# Shaping a nanobody against a fungal helical domain

The target is a fungal N-terminal domain-containing protein from Leotiomycetes, possibly one domain of a larger protein: MAELGVAGSAVGIISLGIQACQGLMQYYGSWKDAPRDVAQMCKSVRNLEETLKVLKVTIKDKGVATQAETGVQNSIDACSVSIDELQGELIRVREVKGDSIWSKVHGQGRRLLYPFRESTLLKLKGIVAEIRENLSLAVDVLHL

The starting binder is a 112-residue nanobody (VHH): EVQLVESGGGLVQAGGSLRLSCVASGINFKQLQRAWYRQPPGNERDWVATILLAGNLIADSVKGRFTVSRDNAKNTLYLQMNSLEPEDTATYYCWDYINEIWGQGTLVTVSS

This is the structural model for those sequences.
């Protein structure tokens, strides 16, 4: 049975990251007039999604020379735990049934719900920042 | 082509246990994030559990009674269901996050 090579497993990790980013923006992006901390977190997530999409296309379109494959794979492997954490946070926030709960809770009461706590939003920004740090080698190696 | 096949459902009395399996085929990645969902009769599909690289998440409604695990060599995700209640009656589905596919489902009926 054929296994995907080093580049194939890296594409899988990137794809999971893209999905997590897209899900977070879908969940939070429906909040019209969102507070500054939510908007700031969404901006960070969108920037990460765009970086991951460019990286995915670059890896698939250019092919990866043997020496570049190792650097790219190591950089993306370093992200794997943080991308997994990002997906885990998406799952946790979705457990609080998005828009239907938002319509029932207003003002400061909304901050009691897990998705809207300051600590949750800071955690998401931190995870995004860690992923971006670990991607810097892959970005440099691929001249992006 | 990627396929997910669930098995292990059936009829069980309240307080009993079942173990569901979700076998994946056509997947080349050994570290796949997958989940269990369930659809009670006449209701929407609800999240049950997700297995991640560093651990797992379990819905509050079943925490302490259900656990999720995997066997990467067999590409199989398990759901161990203990202390079953009639409210656990549902069709249980496996979901793969990367390929965005569902299995066919396996019916669990818990009688009182």

The site is mostly helical. One stretch of the target offers Gly8, Leu16 and Gln19 to the nanobody's CDR1 and CDR3 loops. Another runs from Ser80 through Asp84, Gln87 and Ile91 to Glu95, and faces mainly CDR2 and the framework.

All structures and binding effects here are predicted by computer, with none measured at the bench. Residues are numbered sequentially along each chain, without an antibody numbering scheme. Each step substitutes binder residues in the template, meaning the best design so far, and is compared with it.

## CDR2 and the loops beside it

Step 1, p.Gln33Gly/p.Leu53Ile/p.Gly55Lys, is predicted to bind much more tightly and becomes the template. In CDR2, Ile53 keeps leucine's contacts with target Ser80 and Asp84 and adds Ile13 and Leu16, spanning both stretches of the site. Lys55 packs against target Asp84 and hydrogen-bonds to it through the backbone, where glycine had no steady contact. In CDR1, Gly33 gives up glutamine's hydrogen bond to Asp84 and only grazes Leu16. Removing that side chain may let the loops settle differently: the pose shifts, bringing binder Leu32 onto target Gly12 and binder Leu52 onto Gln87, while binder Leu57 leaves Gly88 and Ile91. The three substitutions share the credit.

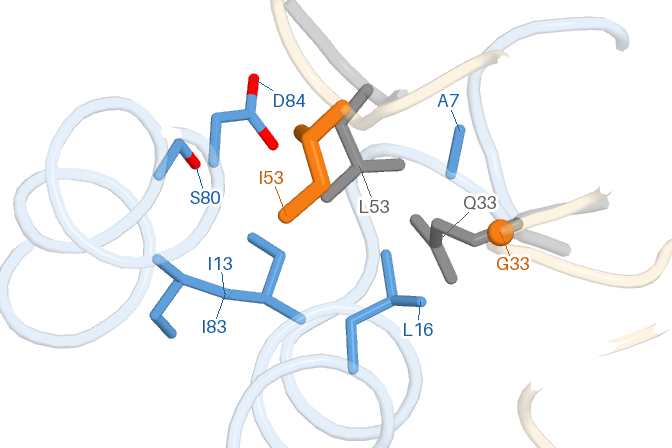
Close-up of p.Leu53Ile and p.Gln33Gly, with old side chains gray, new ones orange and target residues, including Ile13, Leu16 and Asp84, blue. Dashes in these pictures mark polar contacts in a single prediction; some don't hold up in repeat predictions, and the text doesn't count them.

Step 2 tries p.Leu52His/p.Tyr97Thr/p.Glu100Lys, which the calculation strongly disfavors. In the template, binder Leu52 rests on target Asp84 and Gln87, and CDR3's Tyr97 on Gln19 and Gln87. A polar histidine and a short threonine could weaken both supports around Gln87, but the variant has no reliable pose in which to check.

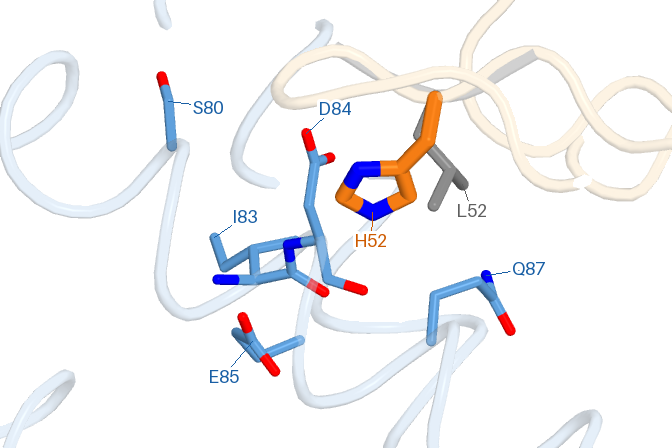
The p.Leu52His substitution near target Asp84, Glu85 and Gln87.

Much weaker binding is predicted for step 3, p.Ile53Leu/p.Lys55Arg/p.Tyr97Trp/p.Ile98Thr. The substitutions look mostly conservative, yet all four alter contacting residues, including CDR3's Ile98, which covers target Ser15 and Leu16. The model cannot place this binder with confidence, and the template stays.

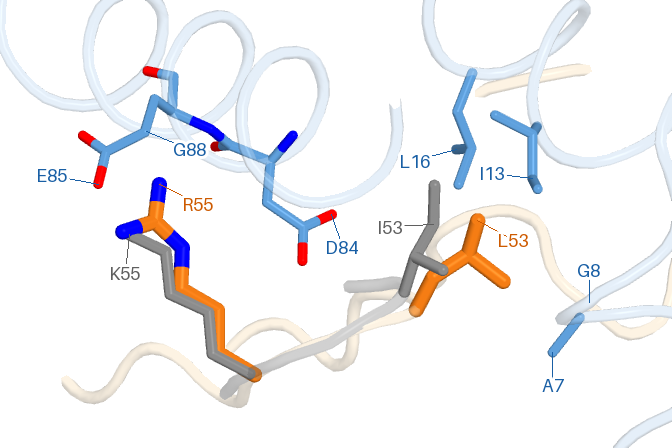
Substitutions p.Ile53Leu and p.Lys55Arg beside target Ile13, Leu16 and Asp84.

Step 4 makes one substitution in CDR1, p.Leu32Ile. The calculation favors it, and it is carried forward. Both isomers lie against target Gly12, whose lack of a side chain allows a close approach. The pose shifts, and binder Ile53 now also reaches target Ile83. Moving the branch nearer the backbone at position 32 seems to help by reseating the neighboring loop.

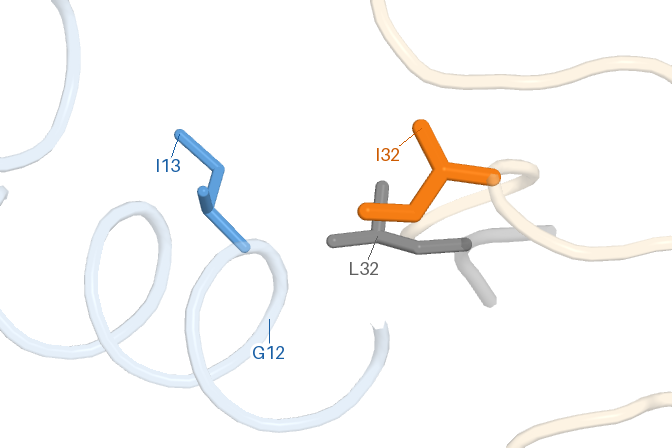
Close-up of p.Leu32Ile with target Gly12 and Ile13.

In step 5, p.Lys30Ser/p.Leu52Lys/p.Ile98Asn is heavily disfavored by the calculation. Binder Lys30 only brushed target Ser9, so the likelier cost is replacing two hydrophobic contact residues, Leu52 and Ile98, with polar ones. A lysine near target Asp84 sounds attractive, but no dependable pose emerges to support that pairing.

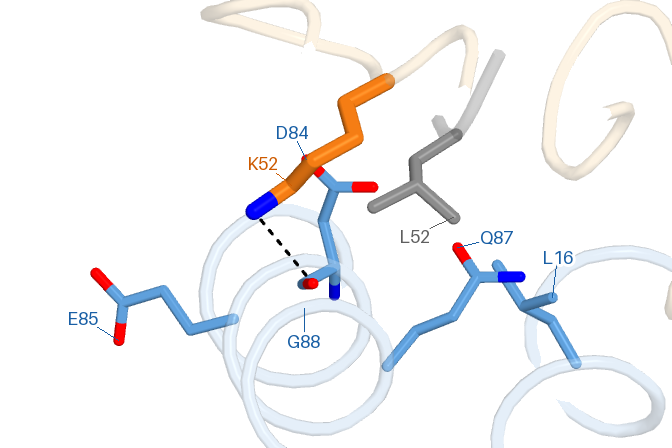
The p.Leu52Lys substitution among target Asp84, Glu85 and Gln87.

## CDR3 and the surface around target Leu16

Step 6, p.Tyr97Lys, leaves predicted binding essentially unchanged, so the template keeps its tyrosine. In the current pose, that ring packs on target Ile91. The lysine instead lies along target Gln19 and hydrogen-bonds to Gln87, whose amide oxygen suits an amino group. A hydrophobic contact is apparently traded for a polar one of similar worth.

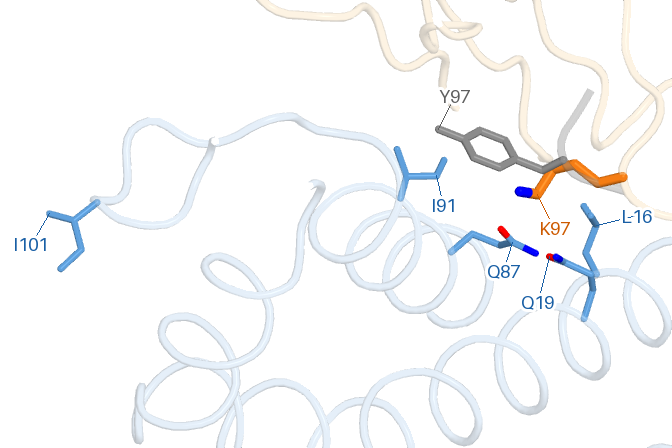
Close-up of p.Tyr97Lys with target Gln19, Gln87 and Ile91.

Step 7 combines p.Leu52Phe/p.Ile53Ala/p.Ile98Glu and is predicted to bind far more weakly, with no trustworthy pose. Alanine is probably too short to span target Ile13, Leu16 and Ile83 as binder Ile53 does. Glutamate puts a charge where Ile98 covered target Leu16, and phenylalanine adds bulk by Asp84. Any of these could be responsible.

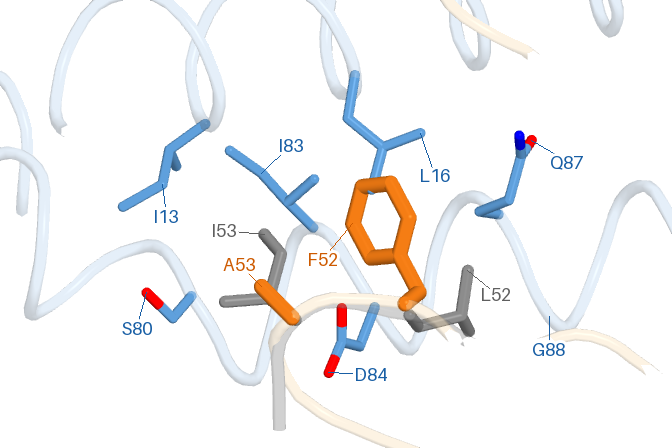
Substitutions p.Leu52Phe and p.Ile53Ala near target Leu16, Ile83, Asp84 and Gln87.

The calculation strongly disfavors step 8, p.Trp95Asp. Neither side chain at this CDR3 position makes steady contact with the target. Even so, the pose moves and binder Ile98 loses target Ser15 and Leu16. The large aromatic ring likely supports the loop in a way a small, charged aspartate cannot. A residue can matter to an interface without touching the other protein.

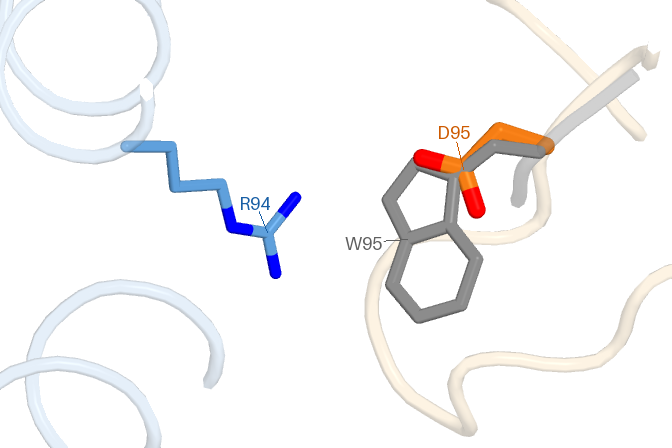
The p.Trp95Asp substitution, shown with target Arg94.

Step 9 rewrites CDR3 with p.Tyr97Trp/p.Ile98Asp/p.Glu100Phe, and predicted binding is much weaker. Binder Tyr97 had touched target Ile91, while Glu100 hardly reached Gln19. Larger rings there might add packing, but aspartate at 98 is a poor chemical match for target Leu16. With the pose uncertain, these effects cannot be separated.

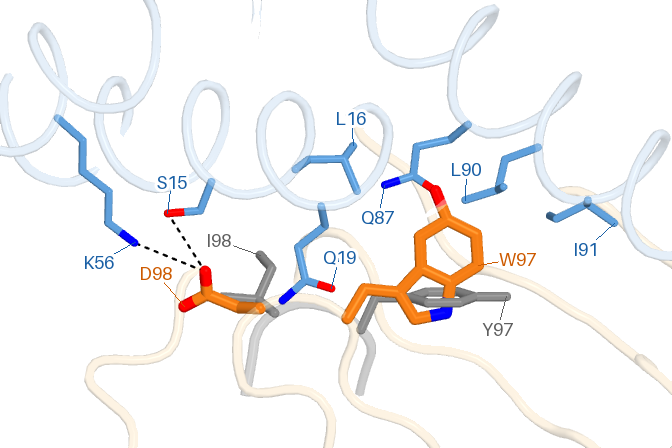
Substitutions p.Tyr97Trp and p.Ile98Asp near target Ser15, Leu16, Gln19 and Ile91.

Step 10, p.Phe29Tyr/p.Arg34Ile/p.Tyr97Lys/p.Asn99Ser, is predicted to bind more tightly and becomes the template. In CDR1, Tyr29 packs on target Gly12, a flat spot well suited to a ring, whereas Phe29 had no steady contact in the previous template. The pose shifts, and binder Ile32 adds target Leu16. Binder Lys97 trades Ile91 for packing on Gln19 and Gln87 and a hydrogen bond to Gln87. Positions 34 and 99 make no steady target contact before or after. Because the lysine alone was neutral in step 6, the gain presumably involves the other substitutions or the combination.

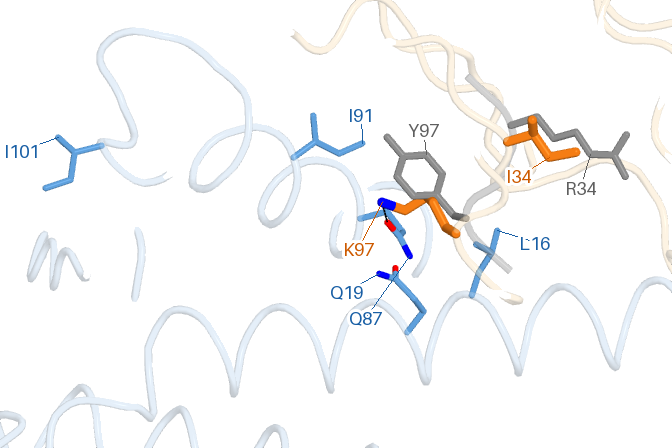
Close-up of p.Tyr97Lys and p.Arg34Ile with target Leu16, Gln19, Gln87 and Ile91.

## The rim of the interface

For step 11, p.Asn28Thr/p.Asn56Ile/p.Glu100Lys, the prediction is weaker binding, and the template stays. Binder positions 28 and 56 remain clear of the target, and the new Lys100 just grazes target Gln22. The losses appear elsewhere: framework Tyr37 loses its hydrogen bond and packing with target Glu95, and framework Trp47 also lets go of Glu95. Binder Lys97 ends up near target Arg94, a like charge. Reversing the charge at 100 may contribute, though the contacts do not show how.

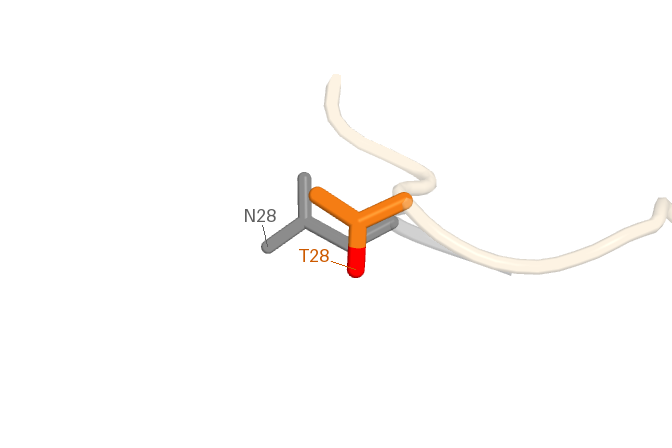
Close-up of p.Asn28Thr, with no target residue near enough to draw.

## CDR1 and CDR2 around target Gly12 and Asp84

Step 12, p.Tyr29Gln/p.Leu52Lys/p.Lys55Asn, is disfavored by a wide margin in the calculation. It removes the binder's ring from target Gly12 and replaces two residues that pack on target Asp84. Asparagine could in principle keep the backbone hydrogen bond at 55, but it lacks lysine's length and charge. The predicted pose is too uncertain to show what survives.

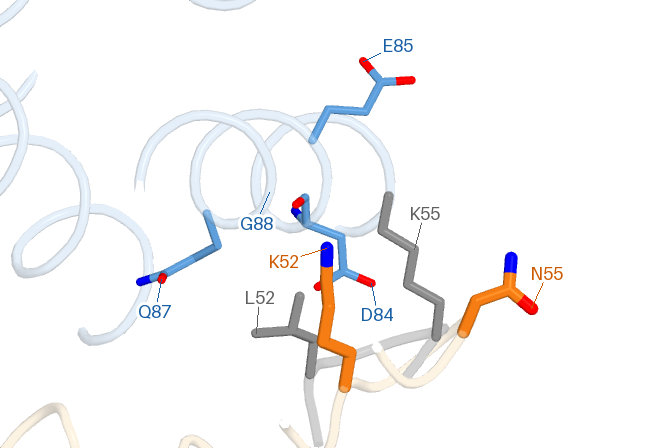
Substitutions p.Leu52Lys and p.Lys55Asn beside target Asp84, Glu85 and Gln87.

With p.Leu52Arg/p.Ile53Val/p.Ala54Phe/p.Ile98Met, step 13 is predicted to bind much more weakly and yields no convincing pose. Three consecutive CDR2 residues change, all of which contact target Asp84. Valine keeps isoleucine's branching but is a carbon short, which may leave a gap by target Ile13 and Leu16. Methionine at 98 stays hydrophobic but is more flexible. No single cause stands out.

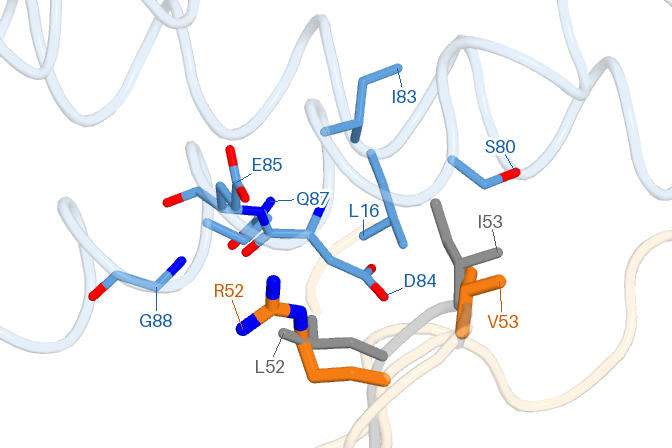
Substitutions p.Ile53Val and p.Leu52Arg near target Leu16, Ile83, Asp84 and Gln87.

Step 14 brings p.Ile32Phe/p.Ile53Leu/p.Ile98Tyr, which the calculation sharply disfavors. All three binder isoleucines touch target Leu16 in the template. Their replacements are still largely hydrophobic, so shape is the likelier problem: two rings could crowd a surface that compact side chains fit. No well-defined pose is available to confirm this.

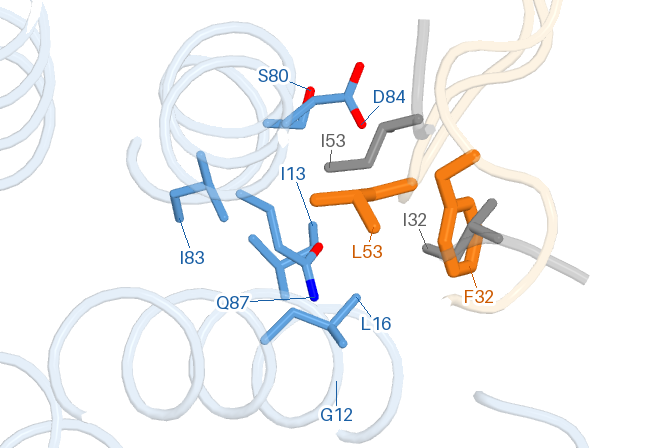
Close-up of p.Ile53Leu and p.Ile32Phe with target Gly12, Ile13, Leu16 and Ile83.

Far weaker binding is predicted for step 15, p.Tyr29Ile/p.Gly33Thr/p.Ala54Arg/p.Ile98Gln. The binder loses its ring over target Gly12, gains a branched side chain at 33 close to target Leu16, and turns polar at 98. Position 54, whose backbone bonded to target Asp84, becomes much larger. The model finds no convincing placement for the variant.

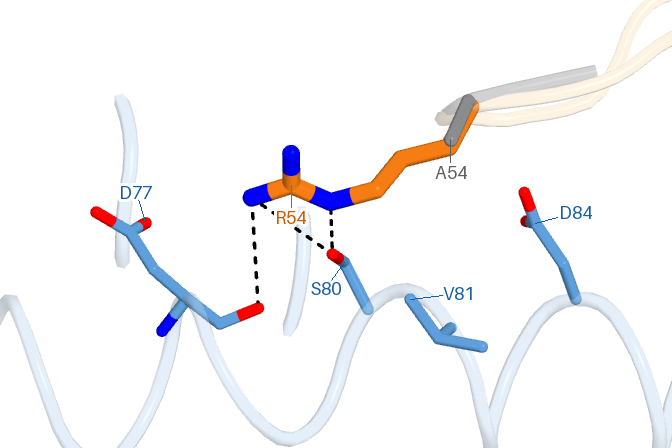
The p.Ala54Arg substitution near target Asp77, Ser80, Val81 and Asp84.

Step 16, p.Lys30Gly/p.Ala54Arg/p.Asn56Ile, is predicted to bind about as well as the template and is not kept. Binder Arg54 preserves the backbone hydrogen bond to target Asp84 and adds packing on Ser80 and Val81, while positions 30 and 56 make no steady contact. The extra packing brings no net gain. Arginine's fit here does suggest that the trouble in step 15 lay mainly with the other substitutions.

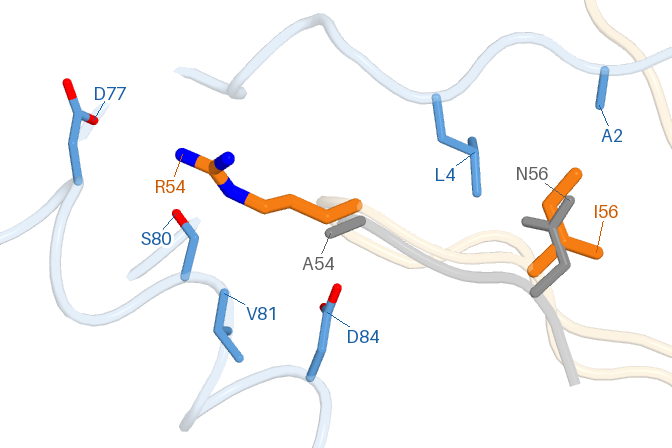
Substitutions p.Ala54Arg and p.Asn56Ile with target Ser80, Val81 and Asp84.

Step 17 is p.Ile53Leu alone, and the calculation strongly disfavors it. Binder Leu53 touches the same target residues as isoleucine, namely Ile13, Leu16, Ser80, Ile83 and Asp84, and keeps the backbone bond to Asp84. The contacts therefore do not explain the loss. Isoleucine's branching may fit more snugly or steady the loop. This substitution could also account for much of the predicted loss in steps 3 and 14.

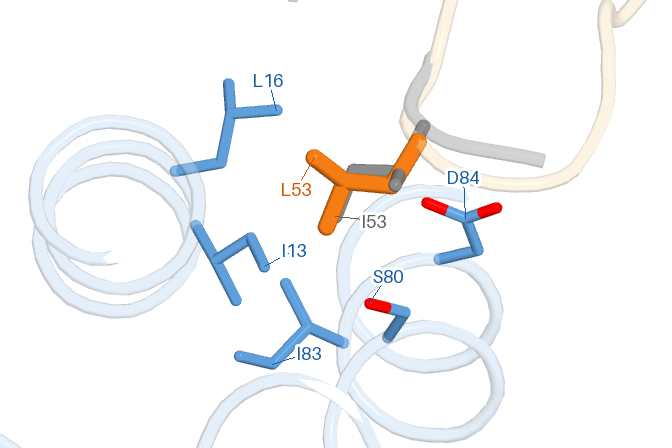
Close-up of p.Ile53Leu among target Ile13, Leu16, Ser80, Ile83 and Asp84.

Step 18, p.Tyr29Gln/p.Leu52Val/p.Ile53Ser/p.Ile98Thr, is predicted to bind far more weakly. Four binder contact residues become smaller, and three of them more polar. That plausibly uncovers much of the target surface around Gly12, Leu16 and Ile83, although the pose is too unreliable to say.

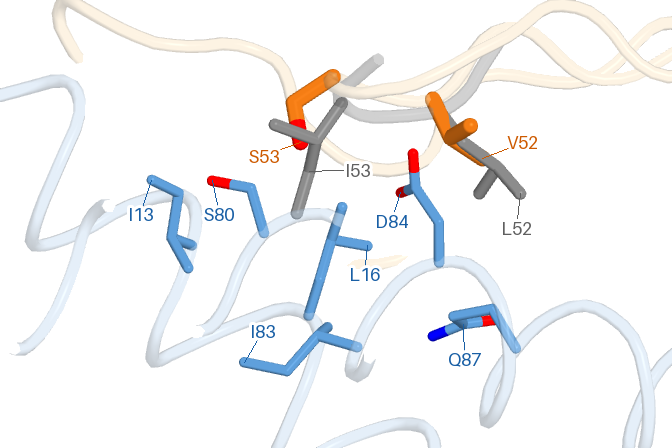
Substitutions p.Ile53Ser and p.Leu52Val near target Ile13, Leu16, Ile83 and Asp84.

## The whole interface

The best design is the template from step 10, which carries the substitutions of steps 1, 4 and 10. It is predicted to bind much more tightly than the starting nanobody, with a confidently modelled interface.

Its sequence is: EVQLVESGGGLVQAGGSLRLSCVASGINYKQIGIAWYRQPPGNERDWVATILIAKNLIADSVKGRFTVSRDNAKNTLYLQMNSLEPEDTATYYCWDKISEIWGQGTLVTVSS

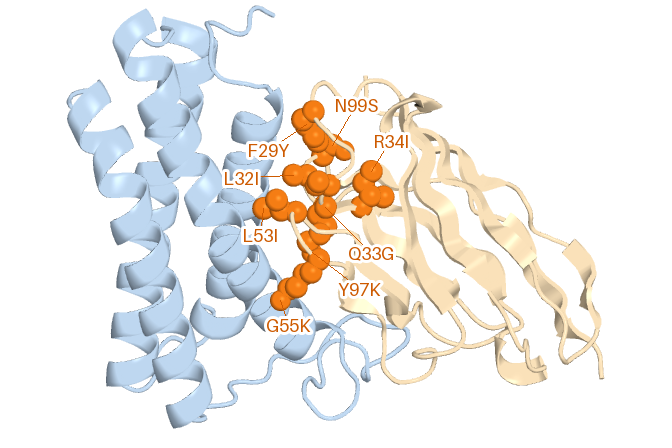
The whole complex, with the target pale blue, the binder pale orange and side chains that differ from the start as orange spheres.

The predictions favor compact, branched hydrophobic side chains around target Leu16, supplied by binder Ile32, Ile53 and Ile98. Single substitutions support isoleucine over leucine at both 32 and 53. Beside them, binder Tyr29 covers target Gly12, and Gly33 leaves room.

At target Asp84, the favored arrangement is backbone hydrogen bonding from binder residues 53 to 55, flanked by Leu52. Position 54 appears to accept alanine or arginine, and position 97 tyrosine or lysine, the latter bonding to target Gln87. The framework completes the modelled interface: binder Trp47 and Thr50 pack on target Ile91, Tyr37 hydrogen-bonds to target Glu95, and Asp46 forms a salt bridge with the target's own Lys97.

The calculations argue against leucine at binder position 53, aspartate in place of Trp95, and changes that loosen the framework's hold on target Glu95. Every variant that replaces binder Leu52 or Ile98 is also strongly disfavored, though always alongside other substitutions, so keeping that pair is prudent even if neither is shown to be essential.